Q: How does a binder get a grip on loops and helices where charged, polar and greasy side chains lie close together? Any polar group it covers loses water and needs something in return. The target here is an ester cyclase from Pseudomonadota, and the binder is a nanobody, numbered sequentially rather than by an antibody scheme.

Target: MAGTNHDALSDFIEVVFNRGDTEAADGYFEPSLVDHAPWPDQPATVAGFKAGLAELRSSFPDLRMVLERTVVEGDLVVGHCTMSGTHLGEFMGAAPSGRTFSVEAIDIVRMRDGRIAEHWGVVDEAGIARQLGLSA

Starting nanobody: EVQLVESGGGQVETGGSLRLSCQASGSIFSNSVFAWFRQRPGKEREFVATIYLGDGSTTYGSSVKGRFTISRDNAKSTVYLQMNSLKPEDTAVYYCYAYVNEEPSWGQGTQVTVSS

Computed backbone of the complex, before any changes:
């Protein structure tokens, strides 16, 4: 159980985030996903997640998430991640700078029948902005 | 995995033109991103232009927009940077960047020198 839920999160990160296969995303989520931390300006749905990720990858085509460590407790999986990218498209109203970022993120998912049913998370957004020279 | 070789650098007078080429070896996919960066003397490496190989969409740095054009020839695995109306401040080492198969690659750089 614990290893299966870990593998599901790891697989999701590699296929969806790192390879950008947004069509595959539907297979990783429950259709009735409860997302407590949707992408900015996106609905808290699977469709909103896919749209937000596509937007983020348009800014950072080399977007990458590395799962550094995982804690599994029952049906919850907590992932400590490093997120990185190169500013090669418009982001937060700013033209590409060519700067890179590397920040930490924490994601918590509740798994049901091998799919993500619920999501919480934070990403160091201030760190991204600072590293790209967009704000203090 | 992907090797990048820049060419076409050299010396040119103010107002002149140069065309840089970036030849890629290895596997290249339609979802690949290519870019040009440059490093001017005493400055950090800065963004010049990006092209997405899938649909050919492009983005330019503000200091080069309207003067530089990035383009591609997917059959030859080559990306170009046409530089027109060159200025002394365009003097830099120009680097090709590619993101292919989830891995970034950098070329060795090619020197462009614009005399006043």
């Amino acid at each position: 159980m614990a290893g299966t839920n870990h593998d599901a999160l790891s697989d999701f990160i590699e296929v969806v985030f790192n390879r950008g296969d947004t069509e595959a995303a539907d297979g990783y989520f429950e259709p009735s996903l409860v997302d407590h931390a949707p992408w900015p300006d996106q609905p808290a749905t699977v469709a909103g997640f896919k749209a937000g990720l596509a937007e983020l990858r348009s800014s950072f085509p080399d977007l990458r998430m590395v799962l550094e460590r995982t804690v599994v407790e029952g049906d919850l999986v907590v992932g400590h991640c490093t997120m990185s990218g190169t500013h090669l498209g418009e982001f937060m109203g700013a033209a590409p700078s060519g700067r890179t970022f590397s920040v930490e993120a924490i994601d918590i998912v509740r798994m049901r029948d091998g799919r993500i049913a619920e999501h919480w998370g934070v990403v160091d957004e201030a760190g991204i902005a600072r590293q790209l020279g967009l704000s203090a | 995995e992907v090797q990048l070789v820049e060419s076409g650098g050299g010396q040119v007078e103010t107002g002149g033109s140069l065309r840089l080429s970036c030849q890629a070896s290895g596997s290249i996919f339609s979802n690949s991103v290519f870019a040009w960066f440059r490093q001017r003397p005493g400055k950090e490496r800065e963004f010049v232009a990006t092209i997405y190989l899938g649909d050919g969409s492009t983005t330019y740095g503000s200091s080069v927009k309207g003067r530089f054009t990035i383009s591609r020839d997917n059959a030859k695995s080559t990306v170009y940077l046409q530089m027109n109306s060159l200025k002394p401040e365009d003097t830099a080492v120009y680097y090709c960047y590619a993101y292919v198969n989830e891995e970034p690659s950098w070329g060795q750089g090619t020197q462009v020198t614009v005399s006043s």

A: It has to match shape and chemistry together. Every structure and binding effect discussed here is computed, not measured. The starting nanobody has no reliable predicted placement on the target, and it serves as the working design until a variant beats it.

Q: If the binder carried V33→L/Y99→R, in CDR1 and CDR3, would its binding get stronger?

A: No, it is predicted to weaken instead. The swaps lengthen a small hydrophobic side chain and trade an aromatic ring for a flexible positive one. Neither design docks convincingly, so contacts cannot explain the drop, and neither swap can be blamed alone.

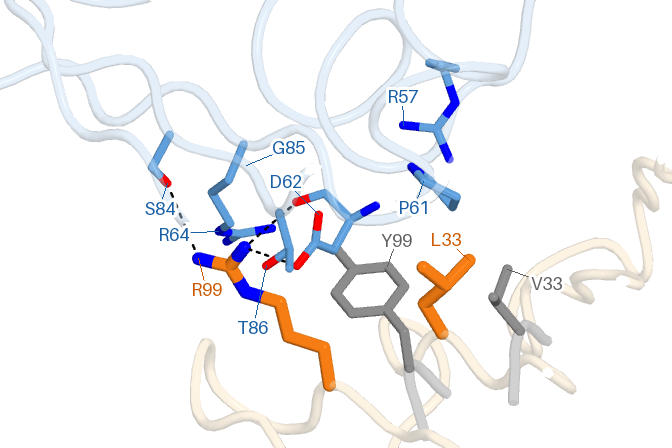
V33→L/Y99→R, with old side chains in gray, new ones in orange and target residues, including P61, D62 and R64, in blue. Throughout, dashed lines are the polar contacts of just the one model drawn; the text follows the consensus of the predictions, so the two can differ.

Q: Is the A35→R variant, in CDR1, going to bind the target worse?

A: Yes, the prediction is worse. Arginine demands far more room than alanine and brings a charge, but with no dependable placement before or after, the cause stays open. The binder keeps A35.

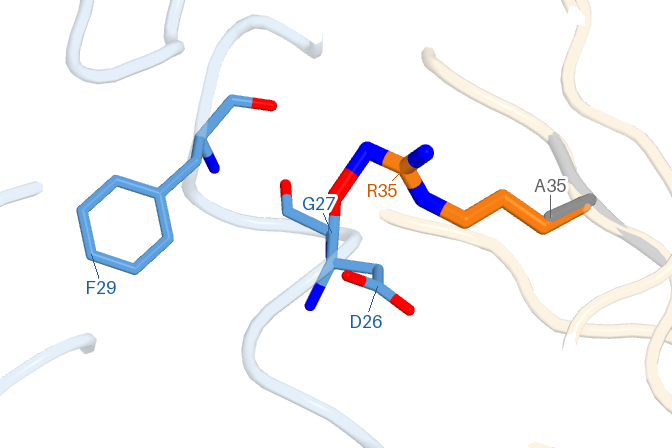
A35→R with target D26, G27 and F29, the old binder laid onto the new pose.

Q: Is the Y97→V/Y99→W variant, with both swaps in CDR3, predicted to bind more strongly?

A: No, it appears to bind more weakly. One ring is removed and the other enlarged, and both hydroxyls go. The complex remains too uncertain to show which change matters.

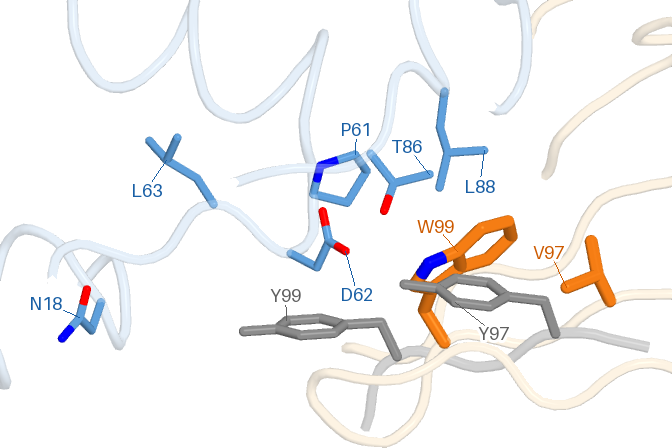
Y97→V/Y99→W with target residues including P61, D62 and L88.

Q: Suppose someone swapped in Y99→F alone. Would that be an upgrade for binding?

A: No, more of a wash in the predictions. Phenylalanine keeps the ring and drops the hydroxyl, which suggests that the hydroxyl adds little at this stage, though there are no trustworthy contacts to check. Y99 stays.

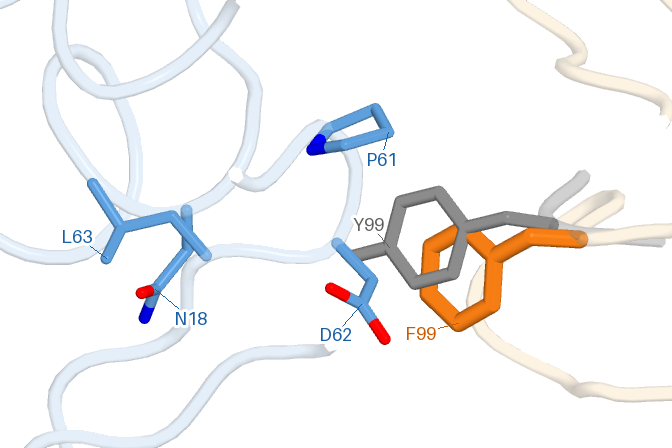
Y99→F with target N18, P61, D62 and L63.

Q: If the binder carried Y97→W/Y99→R, would it hold the target more tightly?

A: No, its predicted hold weakens, and its placement is still unresolved. Both variants with arginine at binder position 99 fare worse, but each has a second swap, so the case against arginine is only suggestive.

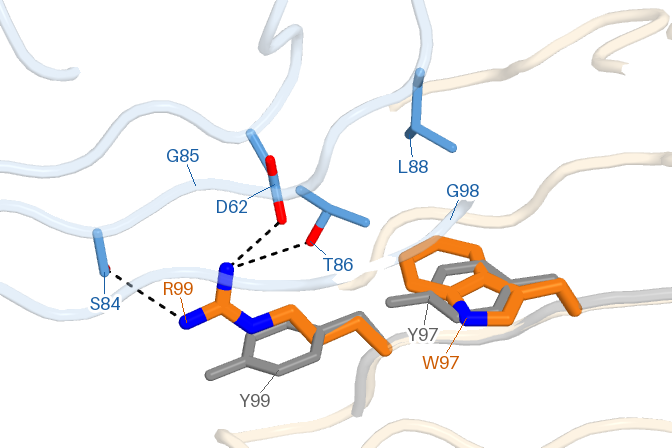
Y97→W/Y99→R with target residues including D62, T86 and L88, the old binder laid onto the new pose.

Q: Is the T59→F variant, in CDR2, going to bind worse?

A: No, it is predicted to bind better, and the nanobody now takes a definite position. Its F59 rests against target G89, E90 and P96. Glycine leaves the backbone accessible and proline offers a nonpolar ring, so a flat aromatic face plausibly covers this loop surface better than a small threonine can. This becomes the working design.

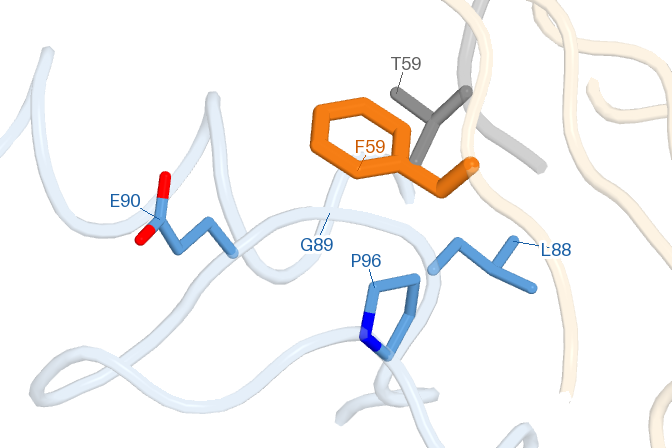
T59→F with target L88, G89, E90 and P96.

Q: Is adding V33→I in CDR1 predicted to strengthen binding?

A: No, it appears to bind far more weakly. The binder's V33 sits against target P61, and with isoleucine the nanobody loses its defined placement. Just one carbon is added, which suggests a fit with little room to spare. Valine stays.

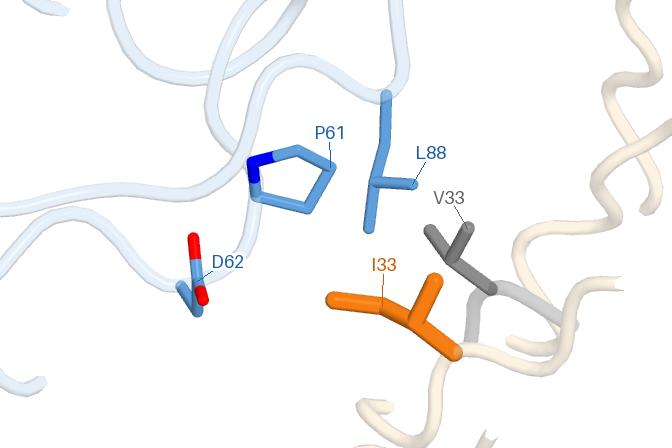
V33→I with target P61, D62 and L88.

Q: Suppose Y52→W went into CDR2. Would that be an upgrade?

A: Yes, a predicted upgrade. The binder's Y52 touches target S58, L88 and G89, and hydrogen-bonds to the backbone of S58 and G89. W52 spreads across target R57, S58, S59, P61 and L88, and hydrogen-bonds to the backbone of L88.

There are costs elsewhere: binder F37 leaves target L88, binder T50 loses its hydrogen bond to that residue's backbone, and binder F59 leaves target G89. The broader ring, spanning helix and loop while still offering a hydrogen-bond donor, seems to outweigh them. W52 joins F59 in the working design.

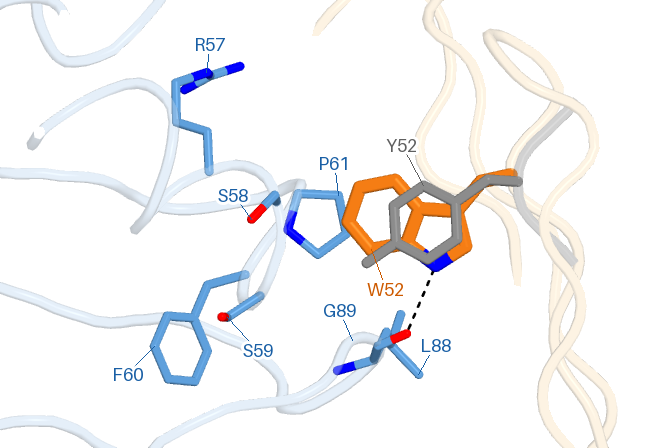
Y52→W with target residues including R57, S58, S59, P61 and L88.

Q: If CDR2 also carried T50→Q, would binding get stronger?

A: No, it is predicted to weaken greatly. The binder's T50 still lies against target L88, whereas the glutamine variant has no credible docking. A longer polar side chain may crowd that leucine or bury an amide without a partner. T50 is kept.

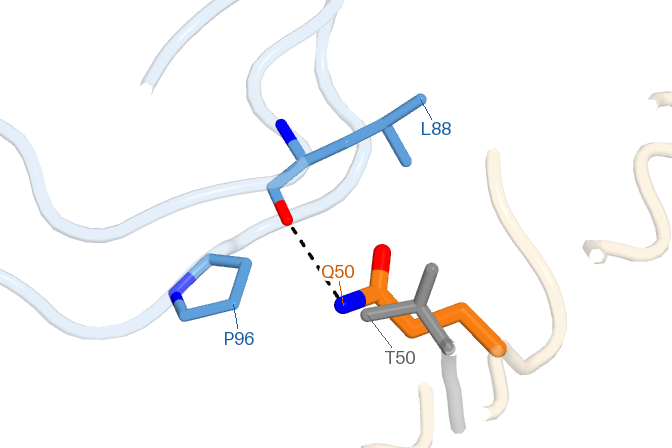
T50→Q with target L88 and P96.

Q: Is the N31→D/E102→L variant, changing CDR1 and CDR3, going to bind worse?

A: No, better, according to the prediction. The binder's E102 touches target R19 and forms a salt bridge with it, but also sits near the like charge of target E14. L102 gives up the bridge and keeps the contact with R19, whose long side chain has a nonpolar stretch. Relief from repulsion may explain the gain. Binder position 31 makes no consistent contact before or after, but the swaps come together, so neither earns sole credit. Both are carried forward.

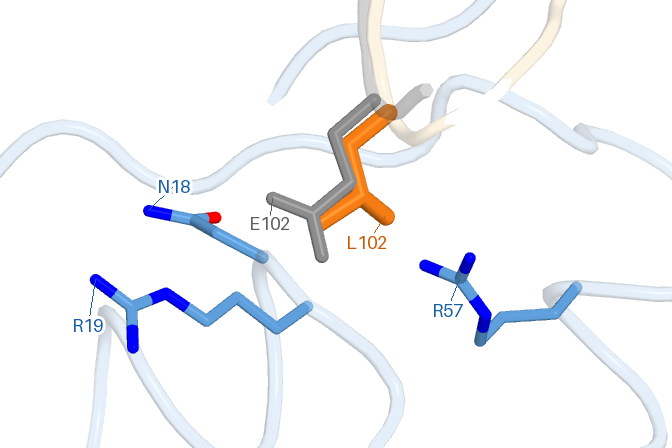
E102→L with target N18, R19 and R57.

Q: Is the L53→I/V100→Q variant, in CDR2 and CDR3, predicted to bind more strongly?

A: Yes, it appears to, and both swaps enter the working design. Neither position steadily touches the target in either form, so contacts do not explain the gain. They adjoin binder W52 and Y99 and might influence how those rings are presented, but that is conjecture.

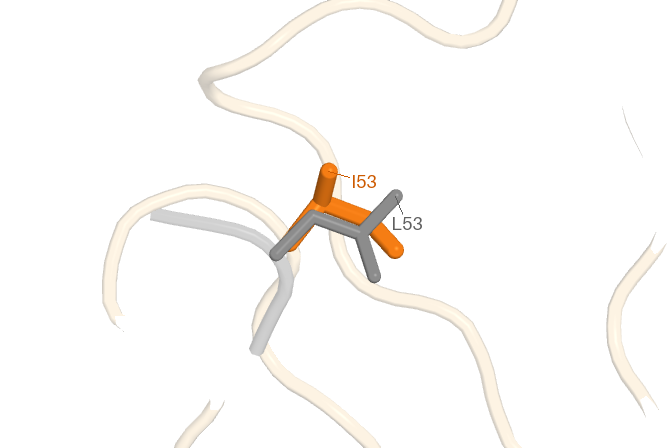
L53→I, with no target residue close enough to be drawn.

Q: Suppose someone swapped in T50→R/Y99→H, in those same loops. Would that be an upgrade?

A: No, a large predicted downgrade. In the working design, T50 meets target L88, while Y99 lies against target P61 and D62. The variant has no settled position. A long, charged side chain beside leucine and a smaller, more polar ring over proline could each be responsible. Neither is kept.

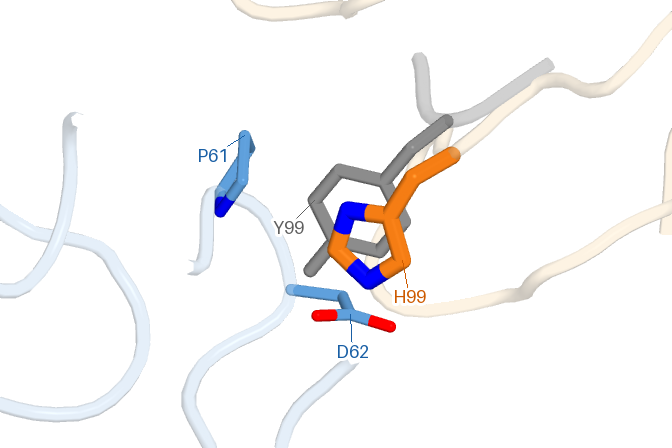
Y99→H with target P61 and D62.

Q: If the binder carried S32→A in CDR1, would its binding get stronger?

A: No, predicted binding stays about the same. Neither serine nor alanine makes lasting contact with the target, so the hydroxyl seems to matter little. The working design retains S32.

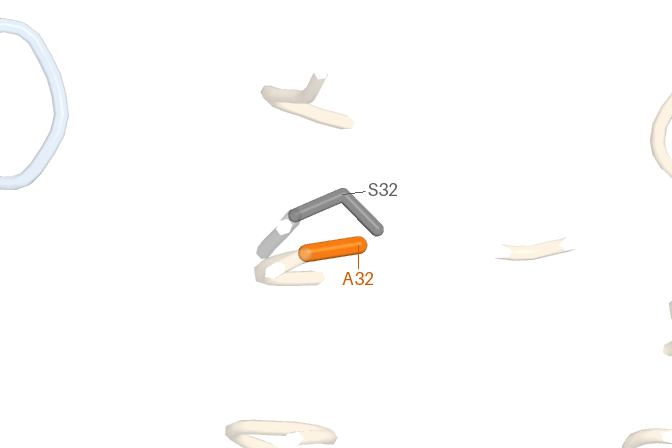
S32→A, with no target residue near enough to be shown.

Q: Is the T50→W/W52→T variant, which exchanges two CDR2 side chains, going to bind worse?

A: Yes, far worse in the prediction, and its placement becomes unreliable. The binder gives up T50 against target L88, along with W52, which by now covers target S58, S59, P61, L88 and G89 and bonds to the L88 backbone. Threonine probably cannot span that surface, and tryptophan may not fit at position 50. The exchange is dropped.

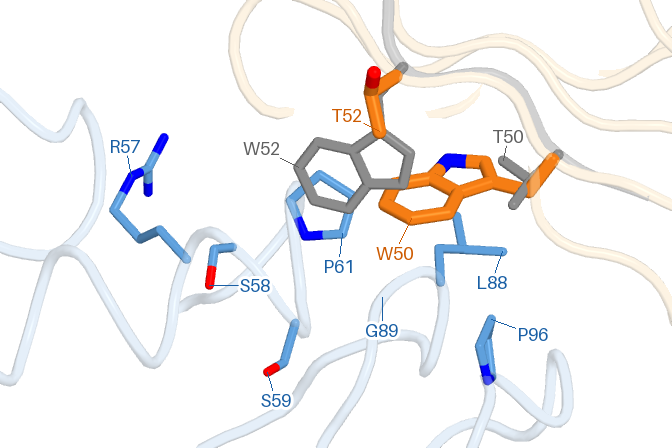
T50→W/W52→T with target residues including S58, P61 and L88, the variant laid onto the earlier design's pose.

Q: Is the T50→L/Y99→M variant predicted to bind more strongly?

A: No, it appears to bind far more weakly, with no convincing docking. Both new side chains are hydrophobic, yet that seems insufficient to replace binder T50 at target L88 and binder Y99 at target P61 and D62. Leucine is bulkier than threonine and methionine lacks a flat ring, so shape may be the trouble at either position.

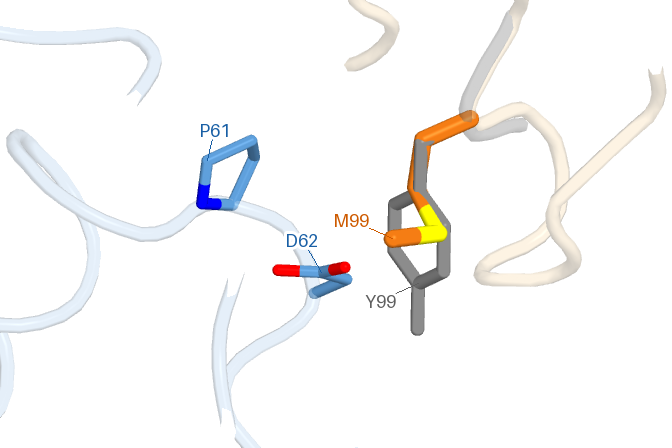
Y99→M with target P61 and D62, the variant laid onto the earlier design's pose.

Q: Which design comes out best overall?

A: The one carrying N31→D/Y52→W/L53→I/T59→F/V100→Q/E102→L. It is predicted to bind far better than the start, with a confidently modelled interface.

Its sequence is: EVQLVESGGGQVETGGSLRLSCQASGSIFSDSVFAWFRQRPGKEREFVATIWIGDGSTFYGSSVKGRFTISRDNAKSTVYLQMNSLKPEDTAVYYCYAYQNLEPSWGQGTQVTVSS

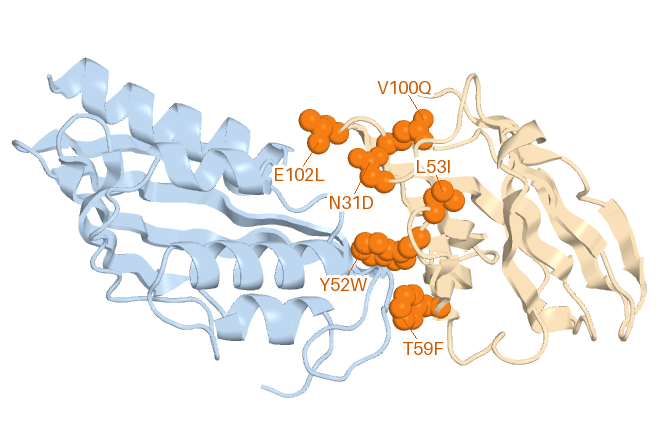
The whole final complex, with the target pale blue, the binder pale orange and side chains that differ from the start as orange spheres.

Q: What does this target want from a binder?

A: The predictions favor aromatic faces and compact side chains gathered around target L88, P61 and P96. Binder V33, F47, T50, W52 and Y97 all meet L88. In the binder's framework, F47 also covers target P96, S97 and G98, and F37 touches G98.

The clearest gains, each from a single swap, are phenylalanine at binder position 59, against target E90 and P96, and tryptophan at 52, which combines broad coverage with a backbone hydrogen bond. Less firmly, the predictions favor a tyrosine-like ring at 99 over target P61 and D62, and an uncharged leucine at 102 beside target R19. Binder D31, I53 and Q100 arrive in favorable pairs but have no evident contact role.

What they disfavor is extra bulk at the small interface positions. Every variant that enlarges binder V33 or T50 fares worse, and V33→I and T50→Q each do so sharply on their own. The favored design keeps those two compact and lets the rings around them supply the reach.